The target was a STAS domain protein from Roseimaritima. Its binding site was a mostly helical surface that mixed acidic and hydrophobic side chains, and the binder was a nanobody (VHH).

Target sequence: MWELNQQGAVWILSGDQPINSESIAELDQQIQTCFAGAPPKLVLNLQQVPLLDSAGLEWLWDVRTRCEAMGGAFEIAGPTSLCREILQATRLTHHFVVFDDVVTAAGSFAQ

Starting nanobody: DVQLQASGGGSVQAGGSLRLSCVASQNIAGFVLMGWYRQVPGSQRERVALIDILGDAEAGSVEGRFTISRDNAKNSIYLQMNNLKPEDSAVYYCRAFAGGSYWGQGTQVTVSS

Predicted structure:
């Protein structure tokens, strides 16, 4: 199950399911609220996410692109060791901001 | 900036095969992800197949009839399309994820009954 919560001006998306073709429709539905107004500041909390596949990587790129197009930003927080290995091996870590935990990621938007 | 050139489309009878090619203007060895998409007039683009930097591939809703491949030495990806059906008729676009996201111009595939 995916859940979108707000901490101040920062949206935090959390869940315990793989990010893959089966989960993309629910993920897209959940994030609609964060695109409705102000430039989105979105953190994806991967602490309980067991796996990413190619469809998941595509989704990450599309969400970041949408956030940046609206003047916001997209950050990744707390990947499990398997997801961290996937992000590193695919070189996605060269293109995305990844934090060890959600608190640090959310705090990065404070200036 | 990455430029992508898609080719290999054309007309074919149902049951036939086509091989689409997409050549990039830059070395693709470092591209995180590349893929093929298709669009029928009046519809949104739909994902057909993806391949990541490790060579792991995923096909969309084409029931195993299409195979994506990646040849870094030729700066290209391919889509082998087998057992084509009239519903596969569309413009096929390639896409690359390399810093930004980049699209090719598309190549038309037309499958007749």
């Amino acid at each position: 199950m995916w859940e979108l919560n707000q901490q101040g001006a920062v949206w935090i998306l959390s869940g315990d399911q793989p990010i893959n073709s089966e989960s993309i429709a629910e993920l897209d539905q959940q994030i609609q609220t964060c695109f409705a107004g102000a430039p989105p500041k979105l953190v994806l909390n991967l602490q309980q996410v067991p796996l990413l596949d190619s469809a998941g990587l595509e989704w990450l790129w599309d969400v970041r692109t949408r956030c940046e197009a609206m003047g916001g930003a997209f950050e990744i927080a707390g990947p499990t060791s398997l997801c961290r290995e996937i992000l590193q091996a695919t070189r996605l870590t060269h293109h995305f901001v990844v934090f060890d935990d959600v608190v640090t990621a959310a705090g990065s938007f404070a200036q | 900036d990455v430029q992508l050139q898609a080719s290999g489309g054309g007309s074919v009878q149902a049951g036939g095969s086509l091989r689409l090619s997409c050549v990039a203007s830059q070395n693709i060895a470092g591209f995180v992800l590349m893929g093929w998409y298709r669009q029928v007039p009046g519809s949104q683009r739909e994902r057909v197949a993806l391949i990541d930097i490790l060579g792991d591939a995923e096909a969309g809703s084409v029931e195993g009839r299409f195979t994506i491949s990646r040849d870094n030495a030729k700066n290209s990806i391919y889509l082998q399309m087998n057992n084509l059906k009239p519903e596969d008729s569309a413009v096929y676009y390639c896409r690359a994820f390399a810093g930004g996201s980049y699209w090719g111009q598309g190549t038309q595939v037309t499958v007749s009954s």

All structures and binding effects here came from computer prediction, not from experiments. Residues are numbered sequentially along each chain, not by an antibody scheme.

At the start, target Glu58 formed salt bridges with binder Arg47 and Arg95 and a hydrogen bond with binder Tyr37. Nearby, target Trp61 lay against binder Val32 and Phe97, while the binder's CDR2 covered target Ser54 and Ala89 through Arg91. Each candidate was made by swaps in the template, meaning the best design so far, and was compared with it.

There was reason to expect that L50F+L54Y+D56T+G99L made binding much weaker. In CDR2, Leu50 had rested on target Ser54 and Glu58, and Leu54 on target Ala89, while the backbone of CDR3 Gly99 had hydrogen-bonded to target Arg64. Added bulk may have crowded the interface, but no reliable pose emerged to show where.

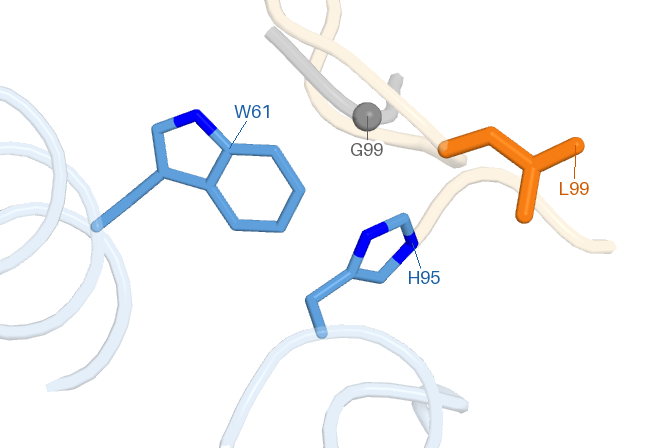
G99L near target Trp61 and His95, with the old residue gray, the new one orange and the target's residues blue. In every panel, a dashed line is a polar contact in that particular model; a bond that most other predictions lack is treated as absent in the text.

For V32I, the predicted verdict was a severely impaired binder. CDR1 Val32 had fitted against target Trp61 and Leu92. Isoleucine is only one carbon larger, yet the complex could no longer be placed with confidence, suggesting little tolerance in this template.

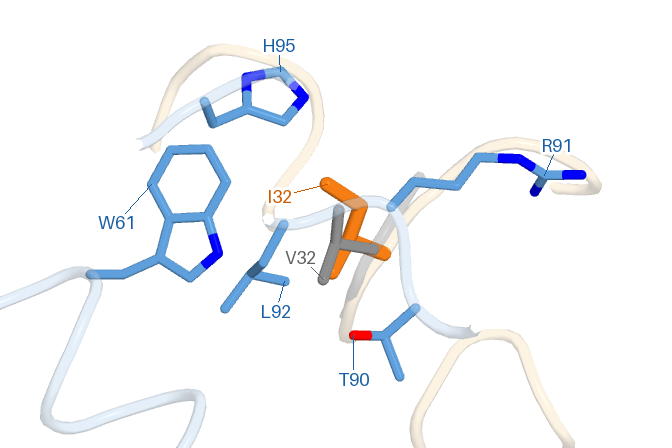
V32I beside target Trp61, Arg91 and Leu92.

The computed call on L33T+D52N+I53K+D56N was far worse. CDR1 Leu33 had covered target Ser54, Leu57 and Glu58, and CDR2 Ile53 had met target Thr90 and Arg91; both CDR2 aspartates had only grazed the surface. Lost hydrophobic packing was a possible cause, but the candidate had no dependable pose.

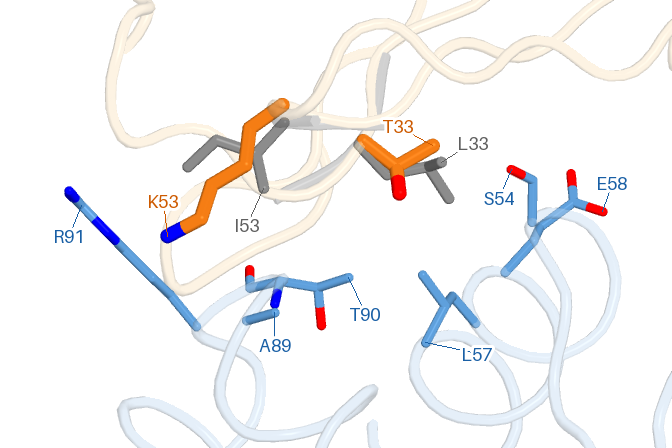
L33T+I53K overlaid on the earlier pose, with target Ser54, Glu58, Thr90 and Arg91.

What S101D did to predicted binding was weaken it sharply. CDR3 Ser101 had made no lasting contact, and the aspartate version could not be positioned reliably. The contacts did not explain the loss.

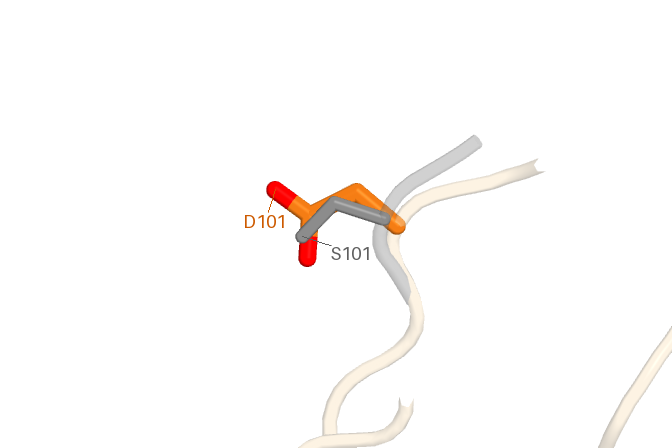
S101D, with no target residue near enough to draw.

With A98K, the binder's modelled hold loosened greatly. CDR3 Ala98 had just brushed target Trp61 and His95. A long, charged lysine may have been hard to accommodate there, although no trustworthy pose was available to check.

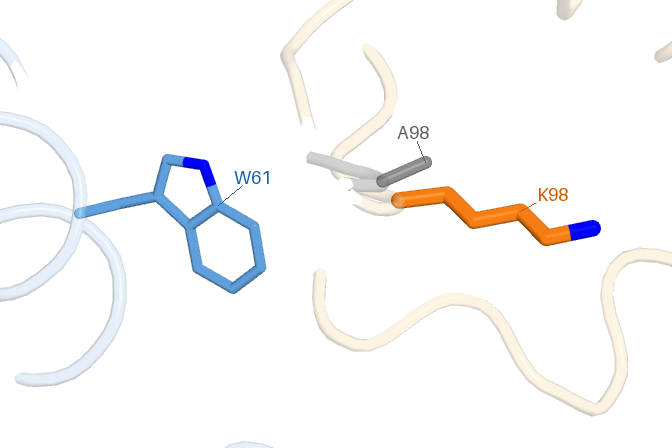
A98K next to target Trp61.

There was reason to expect stronger binding from G30N+G99D+S101D. CDR1 Asn30 grazed target Arg91, as glycine had. In CDR3, position 99 gave up its backbone bond to target Arg64 and only skimmed target His95, while Asp101 approached the like-charged target Asp62. Binder Glu58 also lost its bond to the backbone of target Ala55.

The gains lay elsewhere: binder Leu50 reached target Ala55, binder Asp56 hydrogen-bonded to the backbone of target Ser54, and the backbone of binder Ala98 bonded to target His95. The loops had perhaps settled differently, which might explain why S101D was tolerated here but not alone. This candidate became the template.

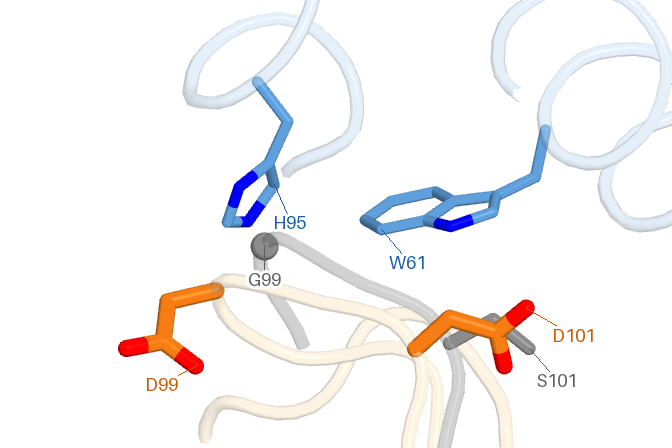
G99D+S101D with target Trp61 and His95.

The predicted verdict on V32S+L33W+D52Y+L54S was a much poorer binder, with no credible pose. Serines replaced binder Val32, which had contacted target Trp61, Arg91 and Leu92, and binder Leu54, which had covered target Ala89 and Thr90. Large rings replaced binder Leu33 and Asp52 near target Ser54 and Leu57. Both lost packing and crowding were plausible.

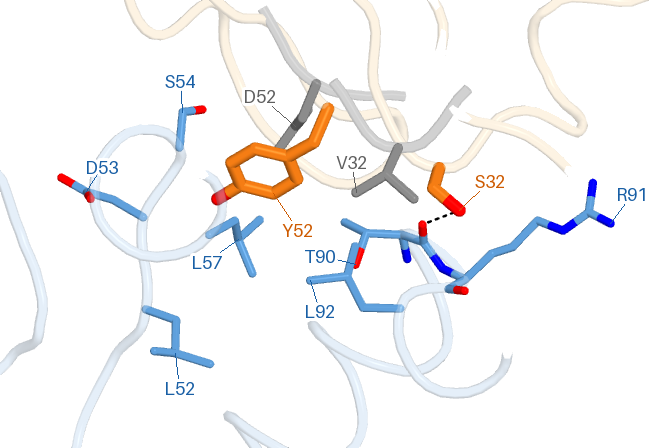
V32S+D52Y among target Ser54, Leu57, Arg91 and Leu92.

For G55D, the computed call was better. Neither glycine nor aspartate at this CDR2 position touched the target consistently, so the contacts offered no explanation. The swap was carried into the template.

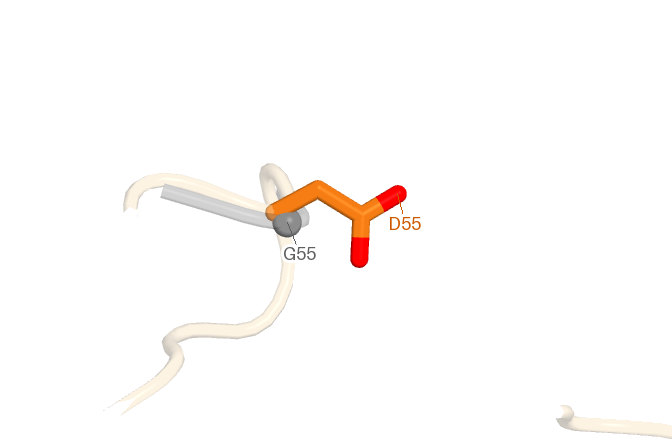
G55D, with no target residue within drawing range.

What A57S did to modelled binding was weaken it. Both side chains at this CDR2 position made only glancing contact with target Ser54. Binder Asn30 even gained a hydrogen bond to target Arg91, leaving the decline unexplained.

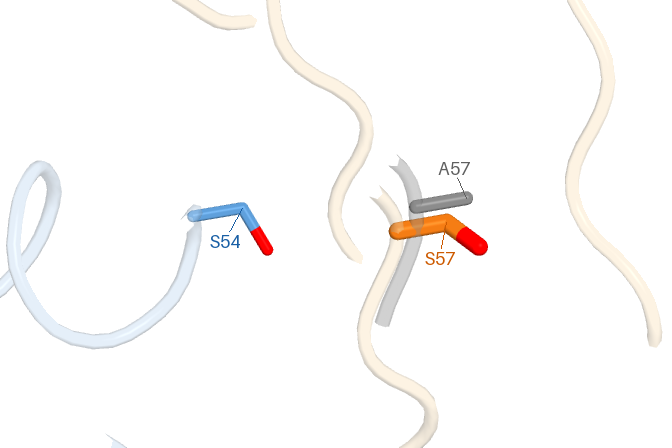
A57S beside target Ser54.

With R95N, the predicted hold loosened drastically and no reliable pose remained. CDR3 Arg95 had formed salt bridges with target Glu58 and Asp62. Asparagine is shorter and neutral, so this lone swap suggested that the acidic pair needed arginine's charge, reach or both.

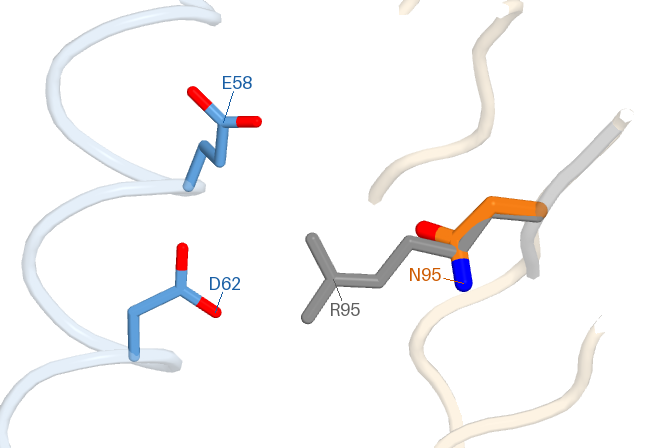
R95N overlaid on the earlier pose, with target Glu58 and Asp62.

D52T+D56T+F97I was expected to make binding weaker. In CDR2, Thr52 kept the aspartate's contact with target Ser54 but not Leu57, and Thr56 lost the bond to the backbone of target Ser54. CDR3 Ile97 retained target Trp61 but no longer reached target Glu58. Binder Asp101 gained packing against target Trp61, while binder Val32 lost it and binder Leu33 left target Ser54. The interface appeared to have thinned overall.

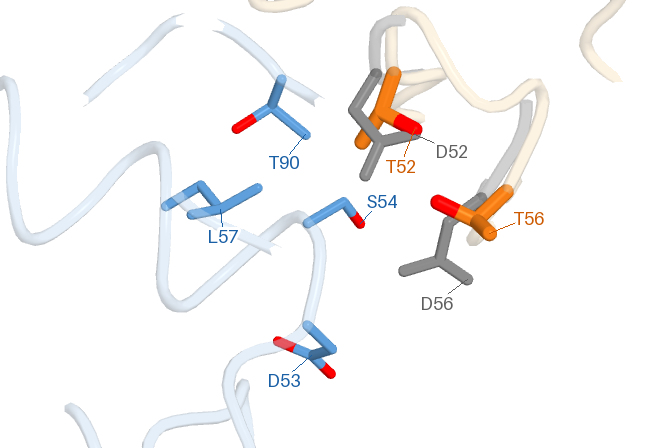
D52T+D56T near target Asp53, Ser54 and Leu57.

For A29S+V32I+I53K+F97I, the predicted verdict was an improved binder. CDR2 Lys53 preserved the packing on target Thr90 and Arg91 and added a hydrogen bond to the backbone of target Ala89, as suits a long carbon chain with a donor at its tip. In CDR1, position 29 stayed out of contact, and Ile32 traded target Trp61 for Arg91 while keeping Leu92. Binder Ile97 again kept only target Trp61, which binder Asp101 now packed against and hydrogen-bonded to. Binder Leu33 lost target Leu57.

Three of these swaps had appeared in losing candidates, V32I by itself, so context seemed to matter and none could take sole credit. All four entered the template.

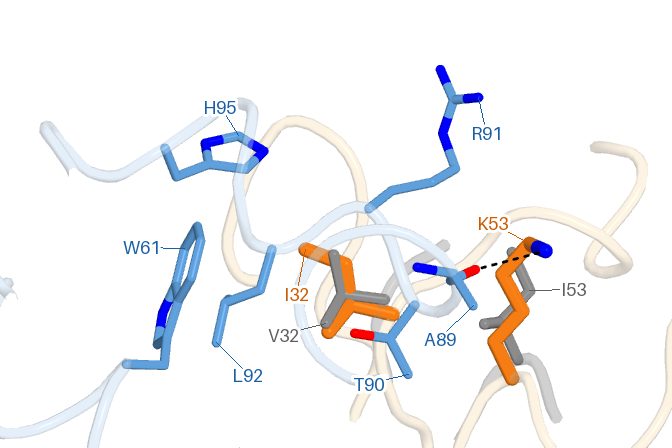
V32I+I53K with target Ala89, Thr90, Arg91 and Leu92.

The computed call on L33I+D56T+D99E+G100S was worse. CDR1 Ile33 shifted from target Ser54 to Leu57 while keeping Glu58, and CDR3 positions 99 and 100 remained marginal. The likelier costs were lost hydrogen bonds, from binder position 56 to the backbone of target Ser54 and from binder Asp101 to target Trp61. Removing a like charge beside target Asp53 evidently did not compensate.

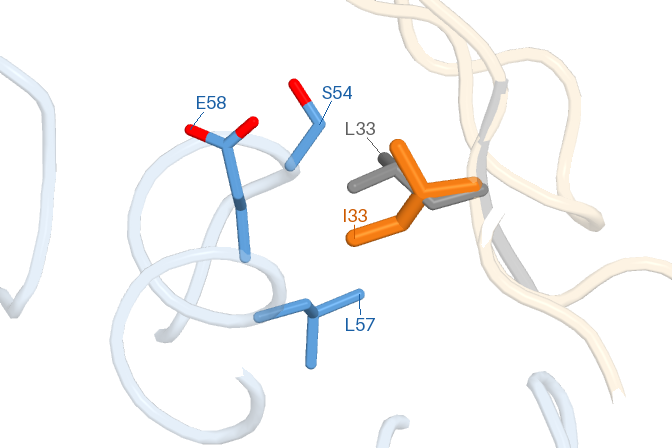
L33I against target Ser54, Leu57 and Glu58.

What I32F+D56T+E58T+R95Y did to predicted binding was weaken it severely, leaving the pose uncertain. The swaps enlarged binder Ile32 beside target Arg91 and Leu92, and removed binder Asp56 and Glu58, which had hydrogen-bonded to target Ser54 and Ser21 respectively. Tyrosine also could not supply the salt bridges of binder Arg95, a loss that R95N suggested might suffice.

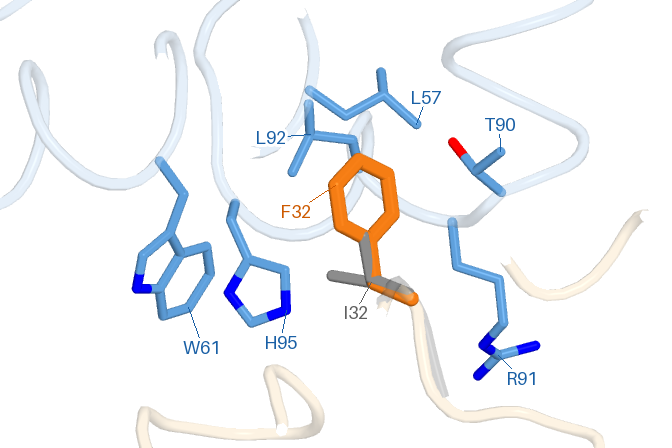
I32F overlaid on the earlier pose, with target Trp61, Arg91 and Leu92.

With N30A+L33Q+D99A, the modelled hold became far looser and no convincing pose was found. In CDR1, Asn30 had leaned on target Arg91, and Leu33 on target Ser54 and Glu58; CDR3 Asp99 had hardly reached target His95. A polar glutamine in a packed position may have been costly, though it was not tried alone.

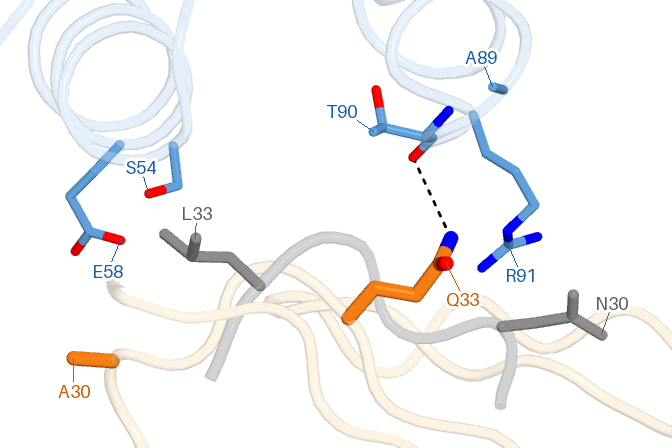
N30A+L33Q near target Ser54, Glu58 and Arg91.

There was reason to expect far weaker binding from I32Y+K53Q+D99Y+D101R. Tyrosines added bulk where binder Ile32 had met target Arg91 and Leu92 and where binder Asp99 had skimmed target His95. Binder Lys53 and Asp101, the hydrogen-bond partners of target Ala89 and Trp61, were also replaced. Without a dependable pose, crowding and lost bonds were only possibilities.

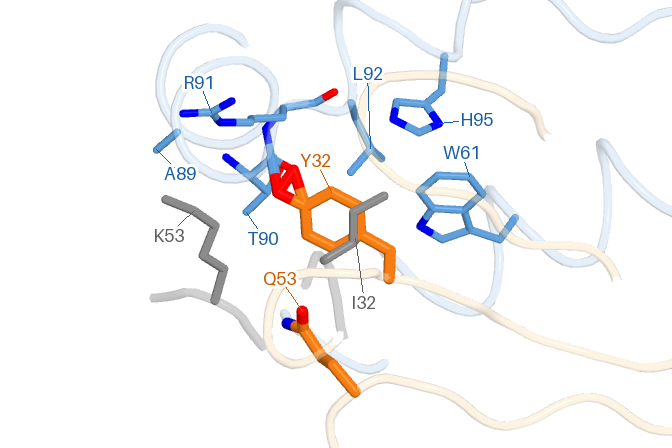
I32Y+K53Q with target Trp61, Ala89, Arg91 and Leu92.

The best design overall carried A29S+G30N+V32I+I53K+G55D+F97I+G99D+S101D. It was predicted to bind far better than the start, with a confidently modelled interface.

Final sequence: DVQLQASGGGSVQAGGSLRLSCVASQNISNFILMGWYRQVPGSQRERVALIDKLDDAEAGSVEGRFTISRDNAKNSIYLQMNNLKPEDSAVYYCRAIADGDYWGQGTQVTVSS

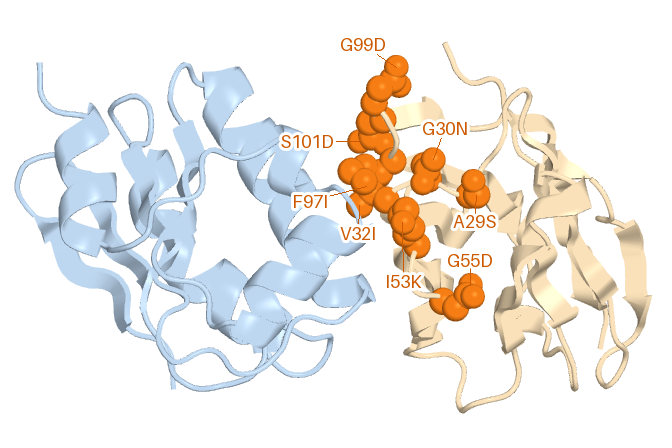
The final complex, with the target pale blue, the binder pale orange and the changed side chains as orange spheres.

The predictions favored a binder that met target Glu58 with framework Tyr37 and Arg47, and bridged target Glu58 and Asp62 with Arg95. Around that center they favored medium aliphatic side chains: binder Ile32 on target Arg91 and Leu92, binder Leu33 and Leu50 on target Ser54 and Glu58, binder Leu54 on target Ala89 and Thr90, and binder Ile97 on target Trp61. Hydrogen bonds from binder Lys53, Asp56 and Asp101 completed the interface, and binder Asp55 helped without a steady contact.

The predictions disfavored removing binder Arg95, or placing lysine at 98 or serine at 57. Candidates with an aromatic ring at binder position 32, or any replacement of binder Leu33, Asp52, Leu54 or Asp56, also lost, although always alongside other swaps. Binder Ile32 and Asp101 were favored only in combinations, so a swap that failed alone could still belong in a better design.